# A nanobody against a DUF4467 protein

The target was a DUF4467 domain-containing protein from Bacteroidota, possibly just one domain of it.

Target sequence: MKIRFIFLFLIFFGLLSCNNKSSTEIYELVKQTEKIQIVFNTRLDKYTDITERRDIRKFDDYISEEDTPIYNCGYDGYIIFFGEQGSVRMDFNLSDDCQHVLYIFGDVLQTKKLTPDGLEYLRSLQPK

Its site consisted mainly of strands and loops spanning I80 to D91 and L102 to L109, with E28, L29 and Q32 contributed by a helix.

The binder was a nanobody, numbered here sequentially along its chain.

Starting sequence: DVQLVESGGGSVQAGGSLRLSCAASGRSFGLDRLAWFRQAPGKEREFVVAIKRYSGSTSYADSVKGRFTISVDNAKDTVYLQMNSLKPEDTAVYYCAARYAFSRSGGEYKYWGLGTQVTVSS

The predicted pose of the binder on its target:
């Protein structure tokens, strides 16, 4: 095993890590989003609309890249990301044990952890 | 996975009406684009109408504009096709089709029902 090969591998690995940070599923979703609608399952007749570009961009910070297991905890509400390429529905749970989102992207079921900021934001909108 | 089941087909006289239903099940919560296609015997399958489920945006084939109306009941996870002023040329098997946003299928519909027969007699 050549020491030069190991060194080049480590350098290459570091460069790939830096480049991969700029393009995630959530970043791509948020980039094409024109409006966000948030609905809580306890009040299906009311919703929060978000149309300001600045506020829409914050959703890239609300959902982490950390995968979760598929929980059996149900969902407190959902978010619709409206965009020209289509709309994506993201279900969320805010309970202490489950704090995650569920959505389909690239025909694949995704389950991601909510960030502390995402949890705080969604709880601030919760009825009552 | 996703399953689509059509119903409401049948026989009707020209000028009559039918309402087709397509019930979605499985991981259907994220389906955004829902469509109806049809295929007459000996012909290629053709587009009839599509709807973007959440925005309500629709697109109709010219041959059915003004006669057909697509709608969605998100609570029942069901898409409808109201067909009025039916003509013998509308005779076909009607298929429900669906896909997610950001599908790897390149814009093609990934999920299909088995179809329901519509027959319009003179």
């Amino acid at each position: 095993m050549k020491i030069r090969f190991i060194f080049l591998f480590l350098i290459f690995f570091g460069l790939l890590s830096c480049n991969n940070k700029s393009s995630t599923e959530i970043y791509e979703l948020v980039k094409q989003t024109e409006k966000i609608q948030i609905v809580f399952n306890t009040r299906l007749d009311k919703y929060t609309d978000i149309t300001e570009r600045r506020d829409i961009r914050k959703f890239d910070d609300y959902i982490s890249e950390e995968d979760t297991p598929i929980y059996n905890c149900g969902y407190d509400g959902y978010i619709i990301f409206f965009g020209e390429q289509g709309s994506v529905r993201m279900d969320f749970n805010l309970s202490d044990d489950c704090q995650h989102v569920l959505y389909i992207f690239g025909d694949v079921l995704q389950t991601k952890k909510l960030t502390p900021d995402g949890l705080e934001y969604l709880r601030s909108l919760q009825p009552k | 996975d996703v399953q689509l089941v059509e119903s409401g087909g049948g026989s009707v006289q020209a000028g009559g009406s039918l309402r087709l239903s397509c019930a979605a099940s499985g991981r259907s919560f994220g389906l955004d684009r829902l469509a109806w296609f049809r295929q007459a015997p000996g012909k290629e399958r053709e587009f009839v109408v599509a709807i973007k489920r959440y925005s309500g945006s629709t697109s109709y084939a010219d041959s059915v504009k003004g006669r057909f109306t697509i709608s969605v009941d998100n609570a029942k996870d069901t898409v409808y096709l109201q067909m009025n002023s039916l003509k013998p040329e509308d005779t076909a098997v009607y298929y429900c089709a669906a896909r997610y946003a950001f599908s790897r299928s390149g814009g093609e519909y990934k999920y299909w029902g088995l179809g329901t027969q519509v027959t319009v007699s003179s």

All structures and binding outcomes below were predicted by computer, and none was measured. Each step mutated the current lead, the best design up to that point, and was compared with it.

## The target's 83–87 stretch and D107

Step 1 assessed D32L+S103N, whose predicted binding was far weaker than that of the starting design. The binder's D32, in CDR1, had rested against target G86 and S87 and hydrogen-bonded to the S87 backbone. Its S103, in CDR3, had hydrogen-bonded to target D107. The variant could not be placed reliably. Leucine has no polar side-chain group, and asparagine is bulkier than serine, but this step could not separate their effects.

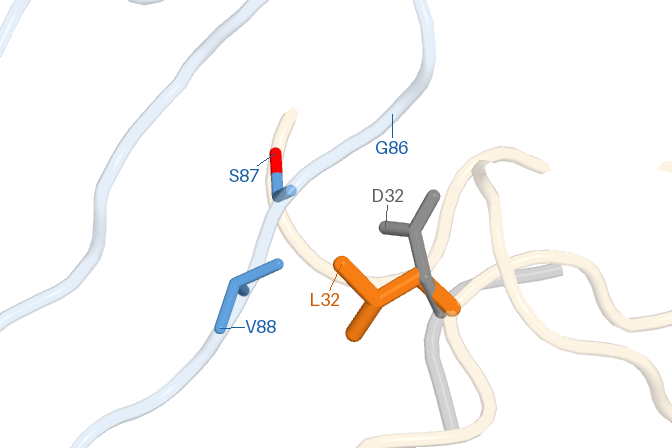
D32L near target G86, S87 and V88, with the variant laid onto the earlier pose (old side chain gray, new one orange, target residues blue). These views use one predicted model apiece and draw its polar contacts as dashes; the text counts only contacts that most of the models share.

Per the model, K52R+S55A in step 2 probably enhanced recognition of the target. In CDR2, K52 had only grazed target E84, whereas arginine brushed along G83, E84, Q85 and G86. Binder position 55 went from a glancing contact with target F82 to packing against it. Arginine's broader reach and alanine's nonpolar fit against the ring may both have helped. The pair was carried forward.

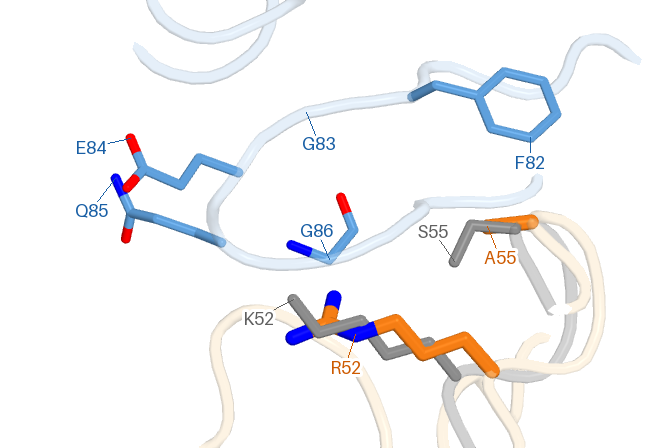
K52R+S55A beside target F82, G83, E84, Q85 and G86.

Under S103E, in step 3, the computed affinity moved downward. A carboxylate now sat near target D107, where the binder's serine had made a hydrogen bond. Binder Y100 gained contact with D107, but binder F102 lost its backbone hydrogen bond with target G106, and binder R104 lost both its packing on G106 and its backbone hydrogen bond to D107. Repulsion between the acids plausibly displaced this part of CDR3.

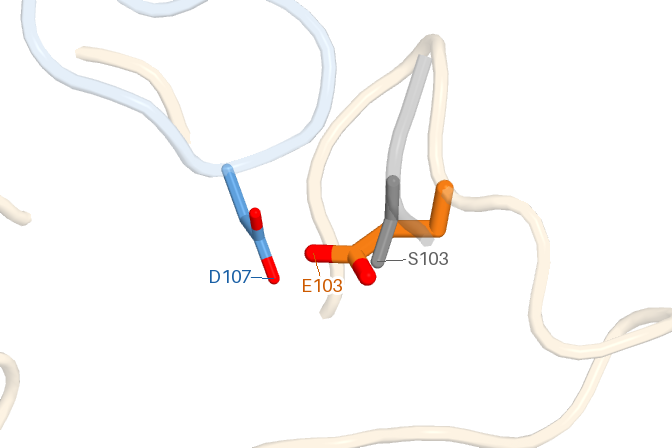
S103E next to target D107.

The model's output for D32H+F102R, step 4, was greatly impaired binding. The binder's F102 had nestled among target L29, Q32, Q85, V88 and F105, and no trustworthy pose emerged for the variant. Arginine may have suited that partly hydrophobic pocket poorly, or histidine may have failed to reproduce the hydrogen bond of binder D32. Either could account for the loss.

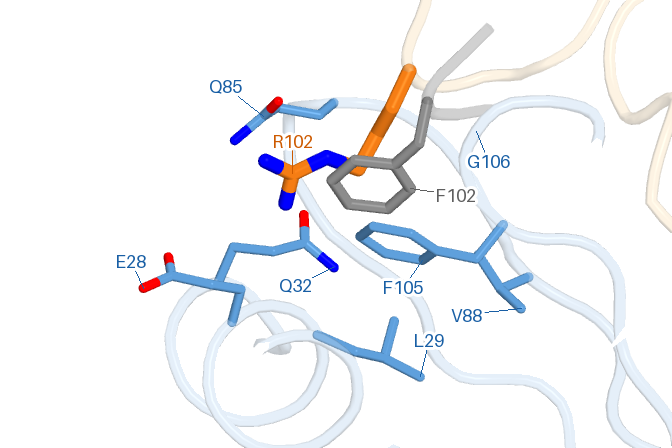
F102R, laid onto the earlier pose, among target E28, L29, Q32, Q85, V88, F105 and G106.

Step 5 examined D32L alone, and its predicted binding was far weaker than the current lead's. Again the binder found no dependable placement, so this mutation was damaging even without S103N. Leucine resembles aspartate in shape but cannot accept a hydrogen bond, which suggests that the backbone at target S87 needed a polar partner.

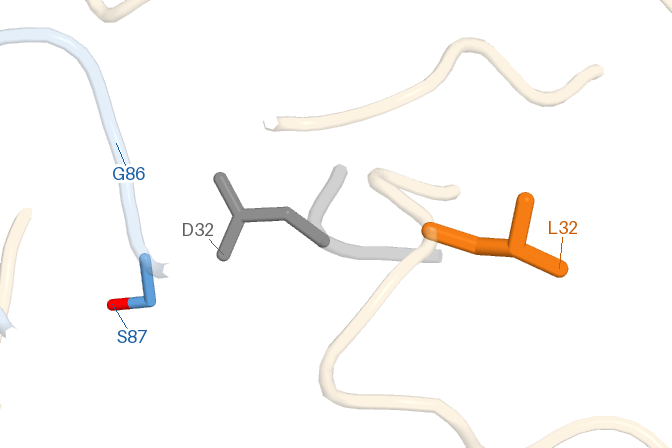
D32L, laid onto the earlier pose, by target G86 and S87.

## CDR loops over the target's strands

According to the model, Y100L in step 6 probably impaired recognition severely. The binder's CDR3 tyrosine had packed on target I104, and leucine touched both I104 and D107. Elsewhere, however, binder F29 lost contact with target R89, and binder Y54 with target F82. The flat ring may have supported the seating of the other loops in a way that a branched side chain could not.

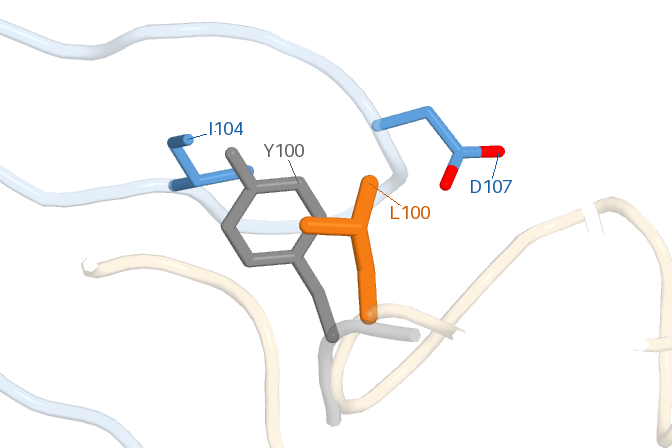
Y100L against target I104 and D107.

With Y54A, in step 7, the expected affinity fell sharply. In the current lead, this CDR2 tyrosine lay across target I80, F82, S87 and R89 and hydrogen-bonded to R89. The alanine variant yielded no reliable complex. A methyl group presumably left too much of that broad patch uncovered.

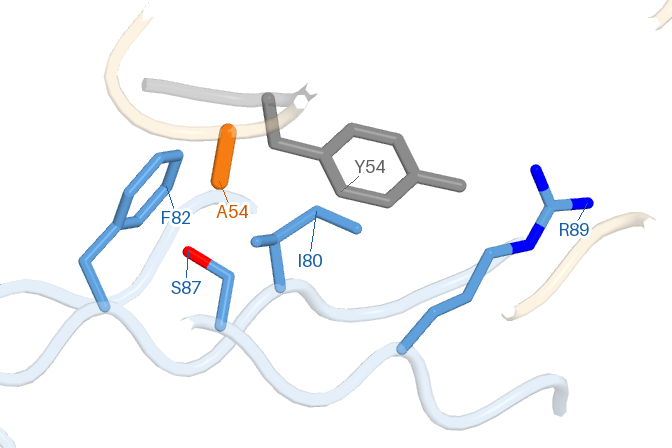
Y54A, laid onto the earlier pose, over target I80, F82, S87 and R89.

For S28A, step 8, the model reported improved binding. Neither serine nor alanine at this CDR1 position made lasting contact with the target, so the contacts did not explain the gain. An effect on the loop holding binder R27 and F29 was one possibility. S28A joined the current lead.

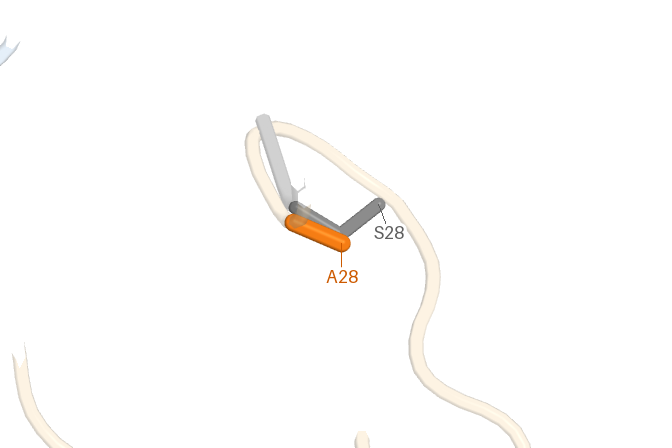
S28A, with no target residue close enough to be drawn.

Step 9 concerned Y54L+Y100F, whose modelled binding was weaker than the current lead's. Leucine at binder position 54 kept target I80, S87 and R89 and added V88, but no longer reached F82. Phenylalanine at binder position 100 touched target I104 and D107, as tyrosine did in this lead.

Other contacts shifted too. Binder R53 came near the like-charged target R89, binder F29 lost R89, and binder D32 lost both its packing on target G86 and its hydrogen bond to S87. The smaller leucine may have changed how the loops sat, although the pair left its share uncertain.

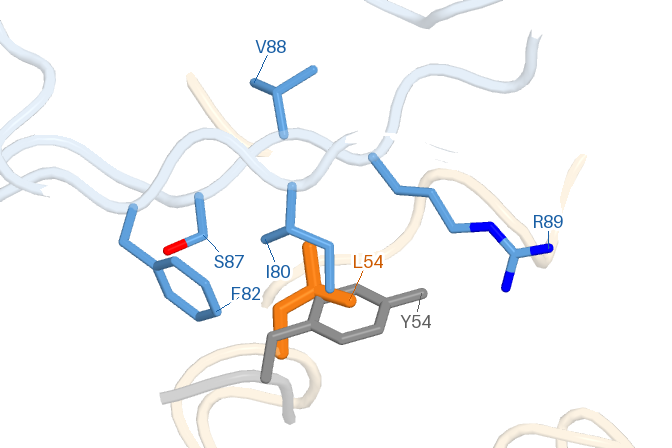
Y54L over target I80, F82, S87, V88 and R89.

By the model's estimate, Y54K+A101W in step 10 probably harmed recognition greatly. The binder adopted a different pose, with its K54 leaving the I80 and F82 patch for target F105 and V108. In CDR3, A101 had rested on target G86, whereas tryptophan met target E25, L29, V88, Y103, I104 and F105. These contacts belonged to a less favorable arrangement, perhaps forced by tryptophan's bulk, lysine's charge near target R89, or both.

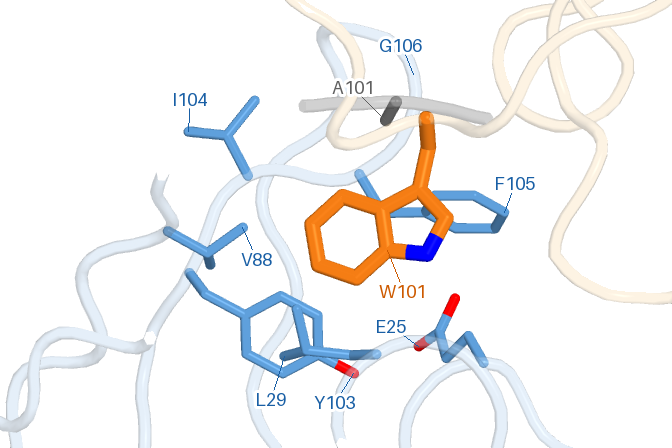
A101W with target E25, L29, V88, Y103, I104, F105 and G106, the old binder laid onto the new pose.

Under Y100F alone, in step 11, the predicted affinity barely moved, and the current lead was kept. The binder's ring still packed on target I104 and D107. Together with Y100L, this suggested that the ring mattered and the hydroxyl was dispensable. It also pointed to Y54L as the likelier cause of the loss in step 9.

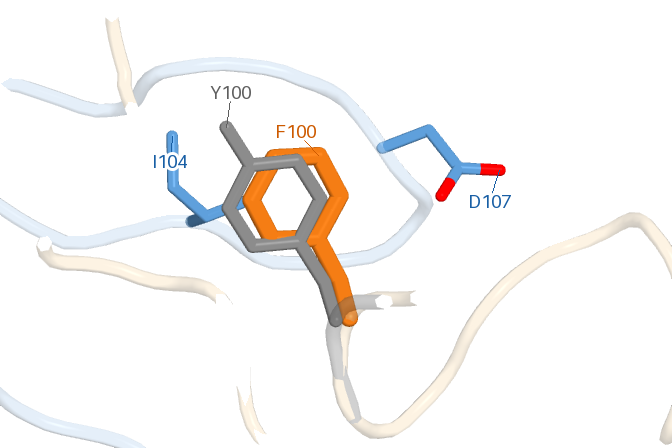
Y100F against target I104 and D107.

The prediction for Y54R, step 12, was severely impaired binding. Where the binder's tyrosine had covered target I80, F82, S87 and R89, arginine gave no credible pose. It would have brought a positive charge toward R89 and a flexible chain onto a partly hydrophobic surface. Every replacement at this position was consistent with a need for a broad, uncharged ring.

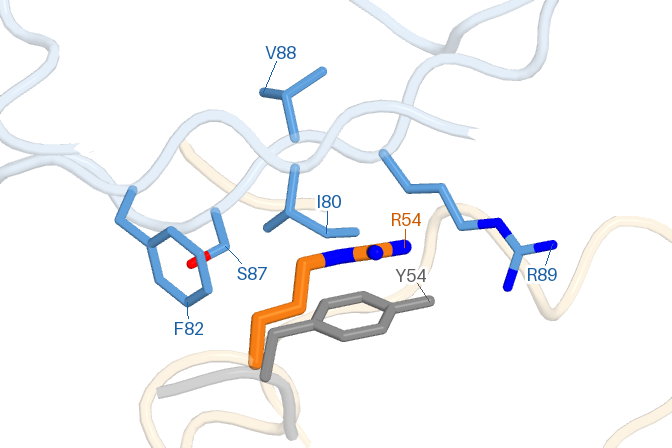
Y54R, laid onto the earlier pose, near target I80, F82, S87, V88 and R89.

## CDR3 and CDR1 around the target's 102–109 segment

Step 13 looked at F102L, whose computed binding was on par with that of the current lead, which stayed in place. The binder's leucine gave up target L29 but kept Q32, Q85, V88 and F105, along with the backbone hydrogen bond to G106. Binder A101 also gained contact with target S87. This pocket apparently accepted a sizeable hydrophobic side chain without requiring a ring.

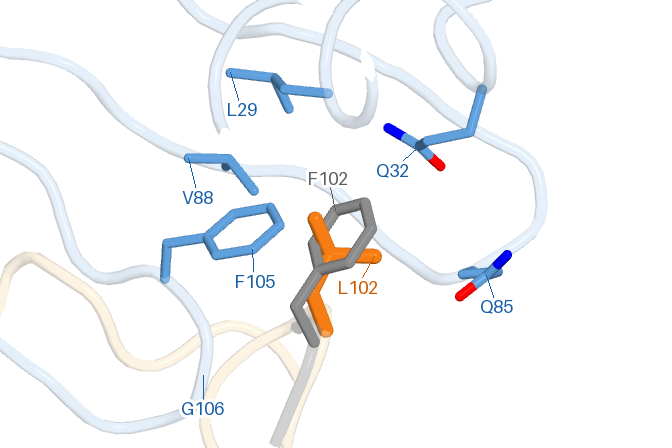
F102L among target L29, Q32, Q85, V88, F105 and G106.

Per the model, F29I+S103R in step 14 probably weakened recognition a great deal. In CDR1, F29 had spanned target R89, L102, Y103, I104 and L109, but isoleucine retained only R89. Arginine at binder position 103 formed a salt bridge with target D107, while binder K110 lost its own. One salt bridge thus replaced another as hydrophobic packing disappeared. The lost packing was a plausible cause, though neither mutation was tried alone.

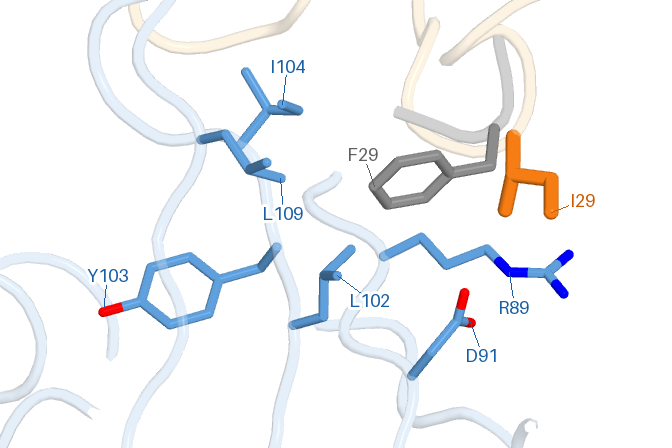
F29I beside target R89, D91, L102, Y103, I104 and L109.

Under L34F, in step 15, the predicted affinity moved upward. This residue at the end of the binder's CDR1 had no persistent target contact before or after, so the interface offered no direct explanation. The larger ring may have steadied the loops from within the nanobody. L34F was carried forward.

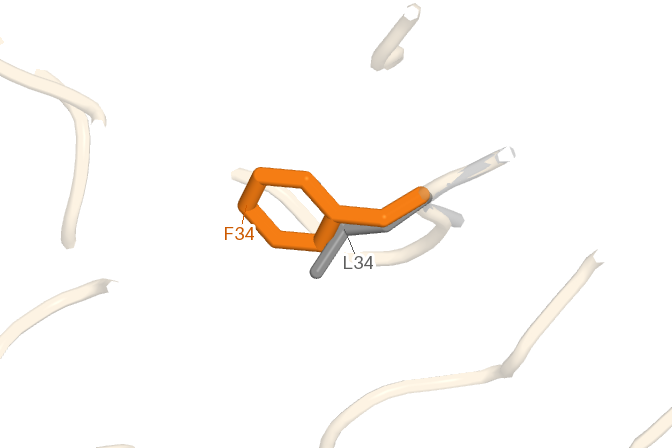
L34F, with no target residue near enough to be shown.

The model's output for R27K+A101I, step 16, was much poorer binding. The binder's R27 had lain against target I104 and L109, and its A101 against target G86. The variant's placement was unreliable. Branched isoleucine may have crowded the close approach to glycine, echoing A101W, but lysine could also have weakened the CDR1 contact.

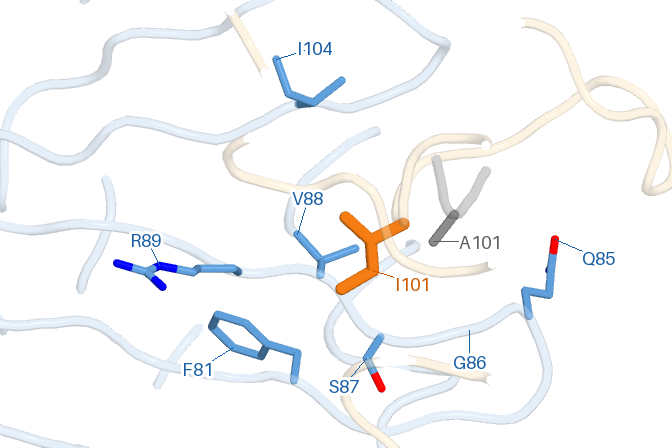
A101I, laid onto the earlier pose, near target F81, Q85, G86, S87, V88, R89 and I104.

Step 17 assessed S105H, whose predicted binding roughly matched the current lead's. Serine and histidine at this CDR3 position both only skimmed target D107, which may be why the extra bulk mattered little. Binder R104 lost its hydrogen bond to the backbone of target G106 at no evident overall cost. The mutation was not kept.

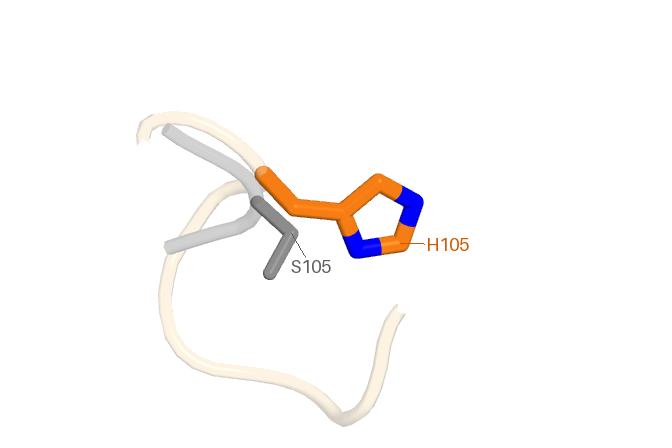
S105H, with no target residue close enough to be drawn.

## The interface as a whole

The best design carried S28A+L34F+K52R+S55A. It had a confidently modelled interface and was predicted to bind far better than the starting nanobody.

Final sequence: DVQLVESGGGSVQAGGSLRLSCAASGRAFGLDRFAWFRQAPGKEREFVVAIRRYAGSTSYADSVKGRFTISVDNAKDTVYLQMNSLKPEDTAVYYCAARYAFSRSGGEYKYWGLGTQVTVSS

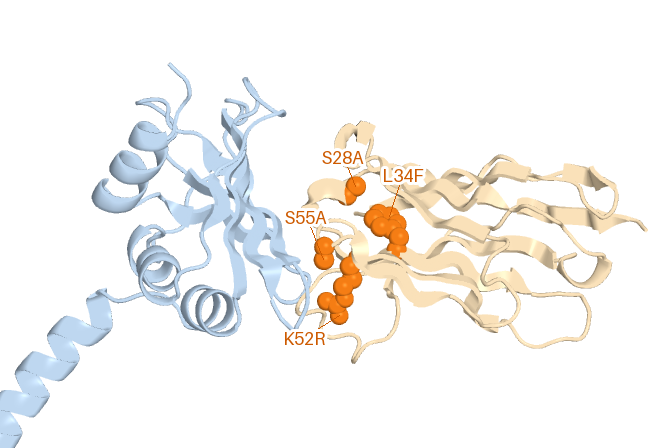
The final complex, with the target pale blue, the binder pale orange and the side chains that differ from the start as orange spheres.

The predictions favored keeping the central contacts while adjusting their surroundings. The gains came from arginine and alanine together at binder positions 52 and 55, and from A28 and F34, which made no steady contact with the target.

At the center, they favored tyrosine at binder position 54 over target I80, F82 and R89, and aspartate at 32 against the target's S87 backbone. Binder position 100 did best with an aromatic ring on target I104, while 102 accepted phenylalanine or leucine beside target V88 and F105. Target D107 was well served by the binder's S103, R104 and K110. Keeping binder R27, F29 and the small A101 also looked prudent, though that evidence came only from paired mutations.

The predictions argued against an acid facing target D107, leucine at binder position 32 or 100, and a small or positively charged side chain at 54. With less certainty, they also disfavored charge at binder position 102 and bulk at 101, opposite target G86.